Shaping a minibinder against a phosphate transport regulator

The target is a phosphate transport regulator from Alicyclobacillaceae, or possibly one domain of it. The binding site is largely helical, with many acidic side chains among its polar and nonpolar residues.

Target sequence: MFKKKNRFFDMLVRITENLLNAALVFQDGLKNYRNGDQLFLSIKPYETAGDEYTHQMIRELNATYMTPIDREDILALATKLDQILDGLEAAANRFDMFDIRTIDTFMLDFAANIVHCSGQLEQAMKALQKRNMLEIRQYTVRINQLENEGDKLMRDSIKSLFARTTDPVEIIKLKEVYEMLEEVSDSCEEAAQVLESIVMTNA

Starting minibinder, 77 residues: RRRRRRKRALRRLARALRRRRRAARRRRASGDGSGSDDDDADAQALFNALLELMLEFYDSHHDDDFGDAFRRRRLFS

Every structure and binding outcome here is computed, not measured. The binder meets the target through its arginine-rich helix 1 and its more hydrophobic helix 2. Each mutant carries replacements in the working design, meaning the best binder so far, initially the starting sequence.

After R21K/F47N, is the binder predicted to attach better than before?

Result: No, it is predicted to attach far less well, with no reliable placement on the target. In the working design, Phe47 of helix 2 rests against target Arg71, Glu72 and Leu75, while Arg21 of helix 1 forms a salt bridge with Glu72. Trading the ring for a small polar amide may be costly, though the two replacements cannot be separated.

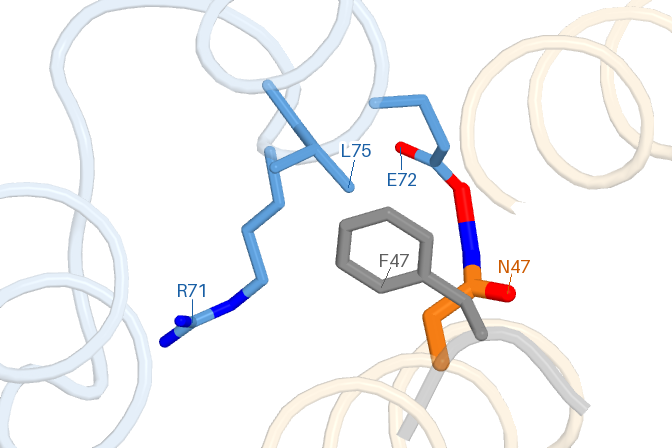
F47N is shown with the old side chain in gray, the new in orange, and target Arg71, Glu72 and Leu75 in blue. The close-ups each come from a single predicted structure, whose polar contacts are dashed; only those that persist from model to model count as bonds in the text.

How is R3L/R18K/L55A expected to bind compared with the working design?

Result: Predicted binding is much weaker, and the binder's position is uncertain. Three anchors change at once: Arg3 pairs with target Asp51, Arg18 bonds to target Asp73 and Ser197, and Leu55 lies against target Ile58 and Arg59. Any of these could matter.

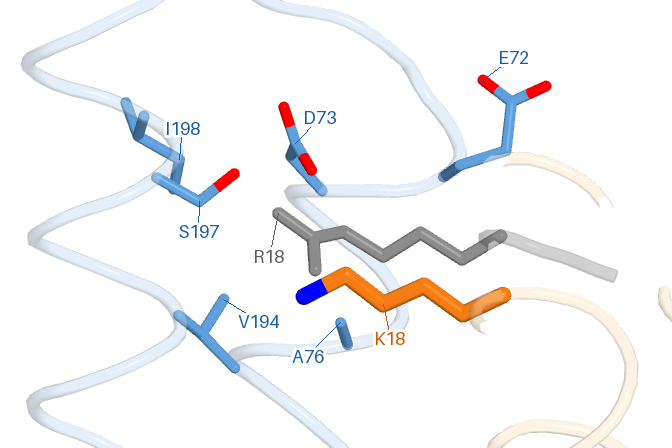
R18K is shown near target Glu72, Asp73, Ala76 and Ser197.

Which is predicted to bind more strongly, R18S/L51N or the working design?

Result: The working design is predicted to be far stronger, and the mutant finds no convincing fit. Serine lacks the charge and reach that link Arg18 to target Asp73, and asparagine puts a polar group where Leu51 meets target Leu61.

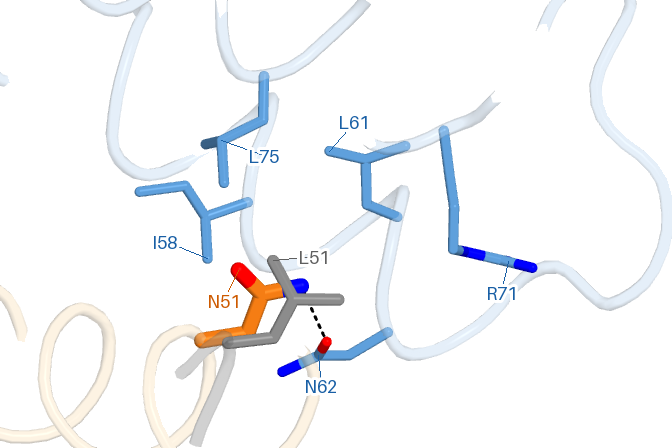
L51N is shown among target Ile58, Leu61, Asn62 and Leu75.

Does E52M/M54L improve modelled attachment?

Result: No, the modelled binder attaches less well. Binder position 52 only grazes target Asn62 with either residue, and Leu54 touches target Ile58 and Leu75 as Met54 does. The contacts do not explain the decline.

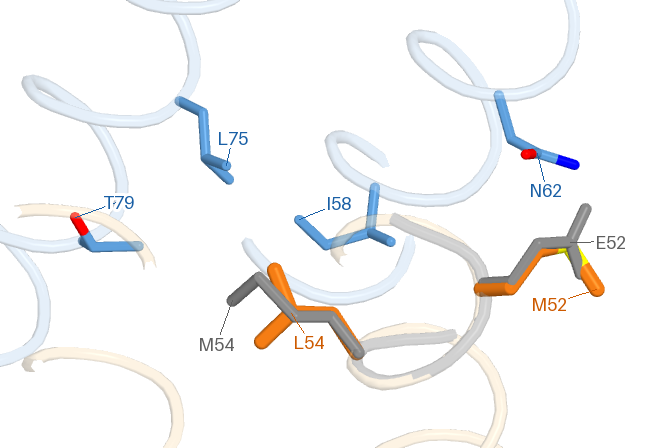
E52M/M54L is shown with target Ile58, Asn62, Leu75 and Thr79.

How does predicted binding of R15I/R18E/M54F compare with the working design?

Result: It is predicted to be much weaker, with no dependable bound arrangement. Ile15 removes a positive charge near target Lys80, but Glu18 puts an acid where arginine pairs with target Asp73, which may cause repulsion. The rigid Phe54 may also fit poorly in methionine's place.

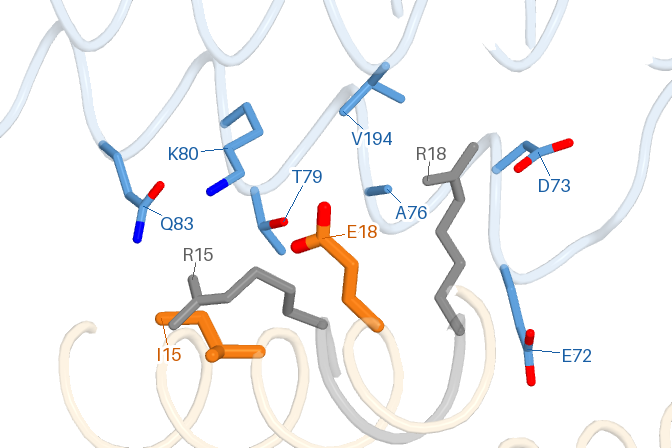
R15I/R18E is shown with target Glu72, Asp73, Ala76 and Lys80.

Between K7N/F47T and the working design, which has stronger computed binding?

Result: The computation favors the working design by a wide margin and cannot place the mutant with confidence. Lys7 of helix 1 bridges target Asp51, Asp82 and Asp86, a cluster whose charge neutral asparagine cannot offset. Thr47 also offers much less packing surface than phenylalanine.

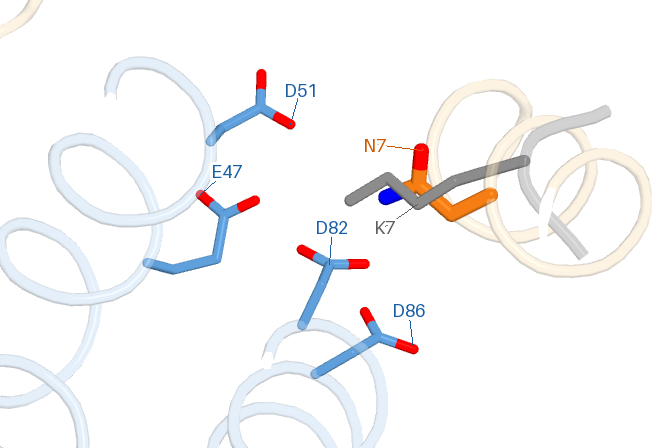
K7N is shown beside target Glu47, Asp51, Asp82 and Asp86.

With R22N/F47N/H62A, is the binder expected to attach better?

Result: No, expected attachment is far poorer, and no clear binding position emerges. The replaced Arg22 and His62 make hydrogen bonds to target Thr201 and Glu52, respectively. Phe47 is missing again, which suggests its ring matters without proving it.

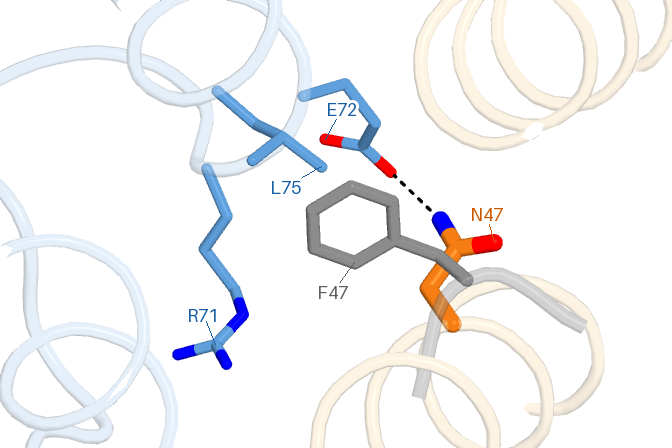
F47N is shown facing target Arg71, Glu72 and Leu75.

How is R18Y/R25Q/L50N predicted to bind relative to the working design?

Result: It is predicted to bind much more weakly. Tyr18 still touches target Ala76 but loses arginine's links to Glu72, Asp73 and Ser197, while Gln25 gives up the salt bridge to target Asp70. Binder position 50 only brushes target Leu75 either way, so the lost polar bonds are a plausible cause.

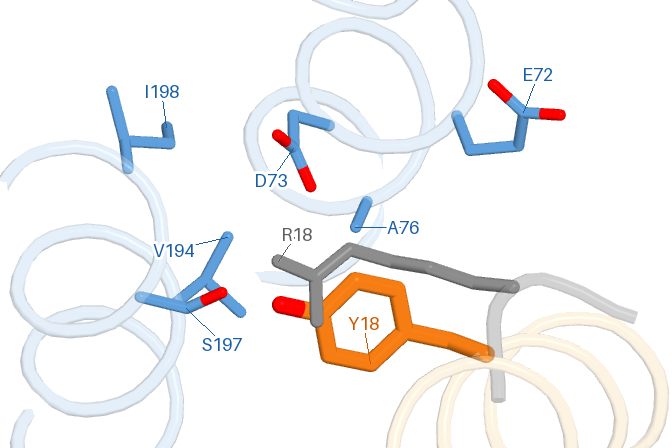
R18Y is shown with target Glu72, Asp73, Ala76 and Ser197.

Which ranks higher in predicted binding, R21K/M54A or the working design?

Result: The working design is predicted to bind more strongly. Lys21 keeps the salt bridge to target Glu72 and adds one to Asp70, whereas Ala54 reaches target Ile58 but no longer Leu75. The shortened side chain probably leaves a gap, even though binder Ala14 now meets Leu75 and binder Leu51 meets target Asn62.

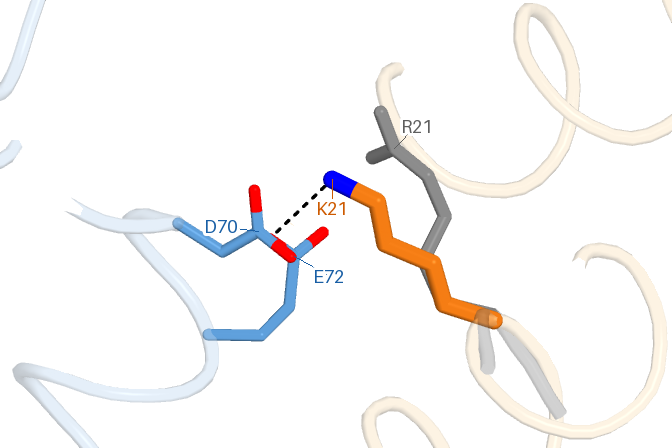
R21K is shown next to target Asp70 and Glu72.

After R11Y/R18W, does the modelled binder attach better than before?

Result: Yes, it is predicted to attach better, and it becomes the working design. On helix 1, Tyr11 gives up salt bridges to target Asp82 and Asp86, but lies against Thr79 and Asp82 and hydrogen bonds to the latter. Trp18 swaps the salt bridge to target Asp73 for a hydrogen bond and extends its packing to Val194 and Ser197. Elsewhere, binder Arg25 and Asp59 gain salt bridges to target Asp73 and Arg59, respectively. Rings that both pack and donate a hydrogen bond seem to suit this surface, though neither replacement can take sole credit.

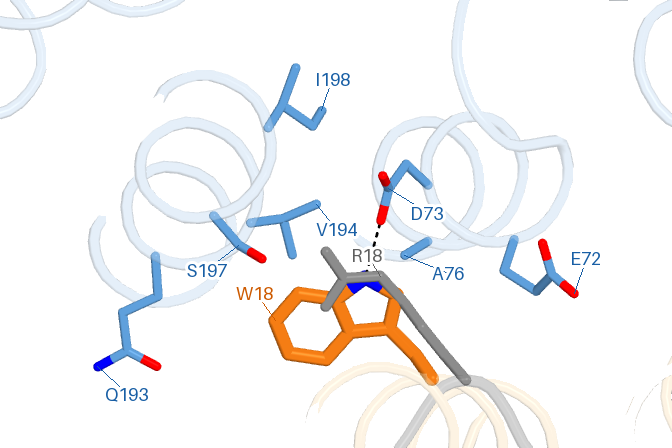
R18W is shown with target Glu72, Asp73, Ala76, Val194 and Ser197.

How does Y58H/D65N compare with this working design in expected binding?

Result: It is expected to bind more weakly. Tyr58 of helix 2 spreads across target Asp51, Thr54, His55 and Ile58, while the smaller histidine retains only His55. Binder position 65 makes no lasting contact either way, so the reduced coverage is the likelier cause.

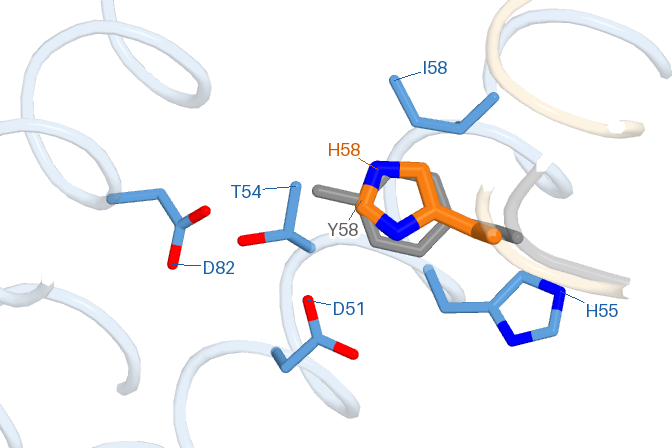
Y58H is shown against target Asp51, Thr54, His55 and Ile58.

Which is predicted to hold the target more strongly, R22N/A43I/L51V or the working design?

Result: The mutant appears stronger in the prediction, and all three replacements join the working design. Ile43 of helix 2 reaches target Glu72, where alanine makes no steady contact. Val51 keeps only target Asn62, dropping leucine's packing with Ile58, Leu61 and Leu75, and position 22 stays marginal. Nearby, binder Ala14 meets Leu75, Trp18 shifts its packing from target Glu72 to Asp73, and Arg15 leaves target Lys80 to hydrogen bond with the Glu190 backbone. The gain may reflect this resettling as much as any single contact.

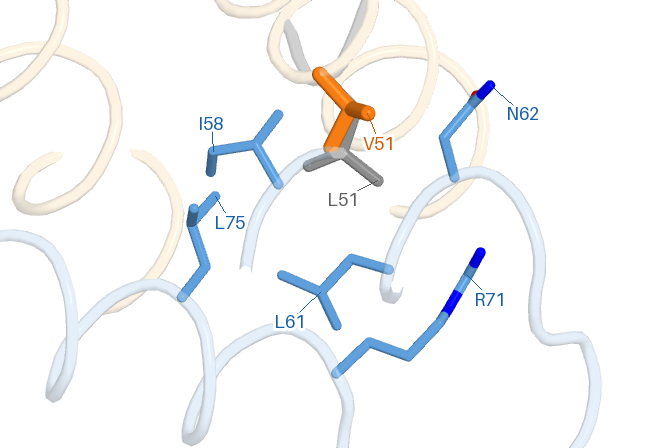
L51V is shown among target Ile58, Leu61, Asn62 and Leu75.

Is attachment predicted to improve with F47Y/D59E?

Result: No, predicted attachment is poorer. Tyr47 loses phenylalanine's contact with target Leu61, and Glu59 loses aspartate's hydrogen bond to target His55. Salt bridges along helix 1 also rearrange, and binder Tyr11 and Ala14 lose packing. Even an added hydroxyl or methylene may disturb the fit.

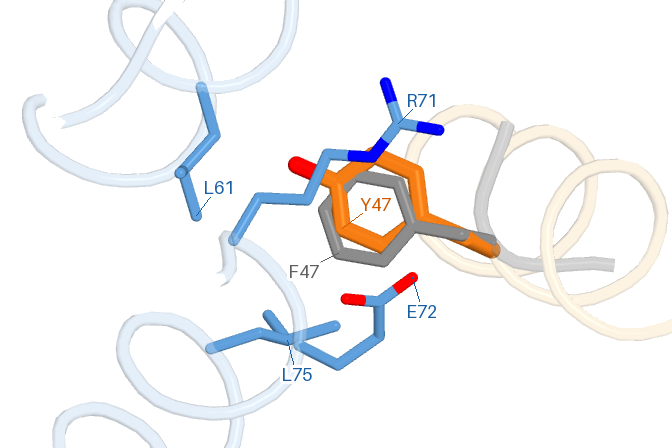
F47Y is shown with target Leu61, Arg71, Glu72 and Leu75.

How does computed binding of R4G/M54F/Y58A compare with the working design?

Result: Computed binding is much weaker. Gly4 loses arginine's salt bridge to target Glu89, Phe54 loses target Leu75, and Ala58 loses target Asp51 and Thr54. Binder Arg15 also lets go of target Glu190 and Gln193. Thinner packing along helix 2 probably contributes.

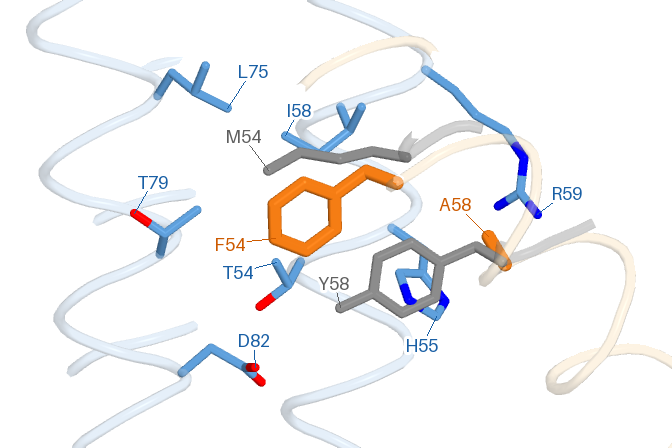
M54F/Y58A is shown with target Thr54, His55, Ile58, Leu75 and Thr79.

Of R4F/R25Y/L55Y and the working design, which is expected to bind more strongly?

Result: The working design is expected to be far stronger. Phe4 and Tyr25 forfeit salt bridges to target Glu89 and Asp70 without gaining firm packing. Tyr55 trades target Asn62 for His55, and binder Phe47 slips off target Leu61. Rings seem poor substitutes for charge at these outer positions, although Tyr55 may share the blame.

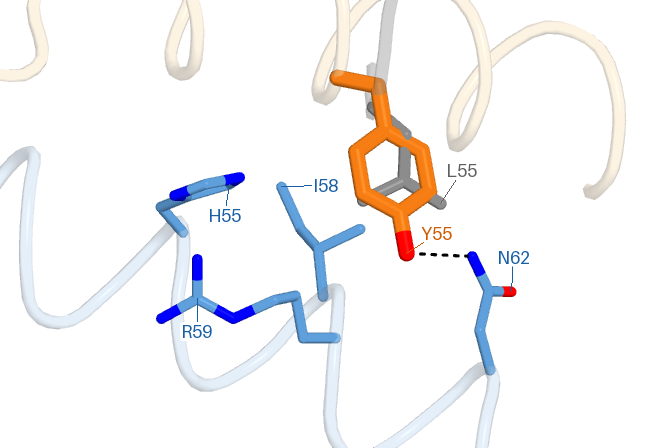
L55Y is shown beside target His55, Ile58, Arg59 and Asn62.

After R28K/D37E/Q44R, is the binder predicted to attach better?

Result: No, predicted attachment is about as before, and the working design stays. Binder positions 28 and 37 have no stable target contact, and position 44 only skims target Arg71 with either residue, which fits the lack of change.

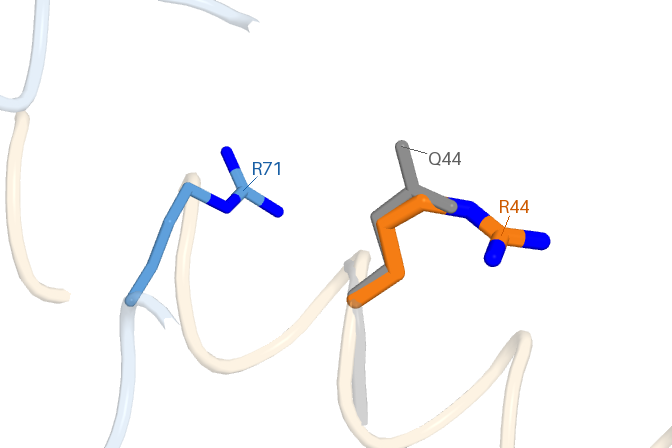
Q44R is shown near target Arg71.

The best design overall is R11Y/R18W/R22N/A43I/L51V, which has a confidently modelled interface and is predicted to bind better than the start.

Final sequence: RRRRRRKRALYRLARALWRRRNAARRRRASGDGSGSDDDDADIQALFNALVELMLEFYDSHHDDDFGDAFRRRRLFS

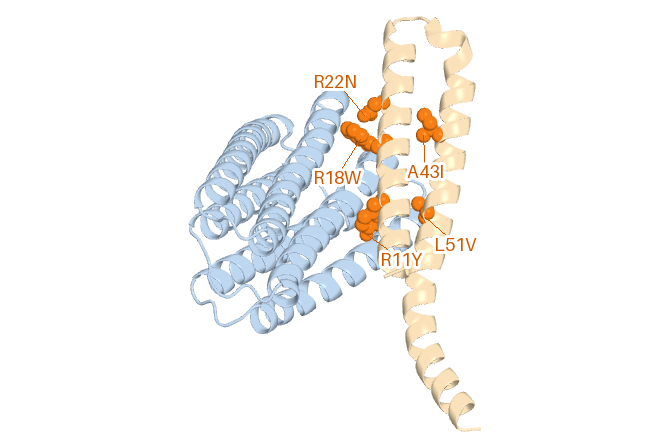
The whole final complex is shown with the target in pale blue, the binder in pale orange, and side chains that differ from the start as orange spheres.

Because every mutant combines replacements, preferences at single positions are inferences. On binder helix 1, the predictions favor positive side chains facing the target's acids: Lys7 at Asp51, Asp82 and Asp86, Arg21 and Arg25 around Asp70, and Arg4 at Glu89. Between them, they favor hydrogen-bonding rings, with Tyr11 at target Asp82 and Trp18 spanning target Asp73, Ala76 and Val194.

On helix 2, the predictions favor close nonpolar packing: Phe47 against target Leu61 and Leu75, flexible Met54 between target Ile58 and Leu75, Leu55 against Ile58, and broad Tyr58 over target Thr54 and His55. Binder Ile43, Val51 and the hydrogen-bonding Asn48 and Asp59 round out this face. The predictions disfavor designs that strip helix 1 of salt bridges without adding packing, make position 47 more polar, shrink Tyr58, or exchange Met54 for alanine, leucine or phenylalanine.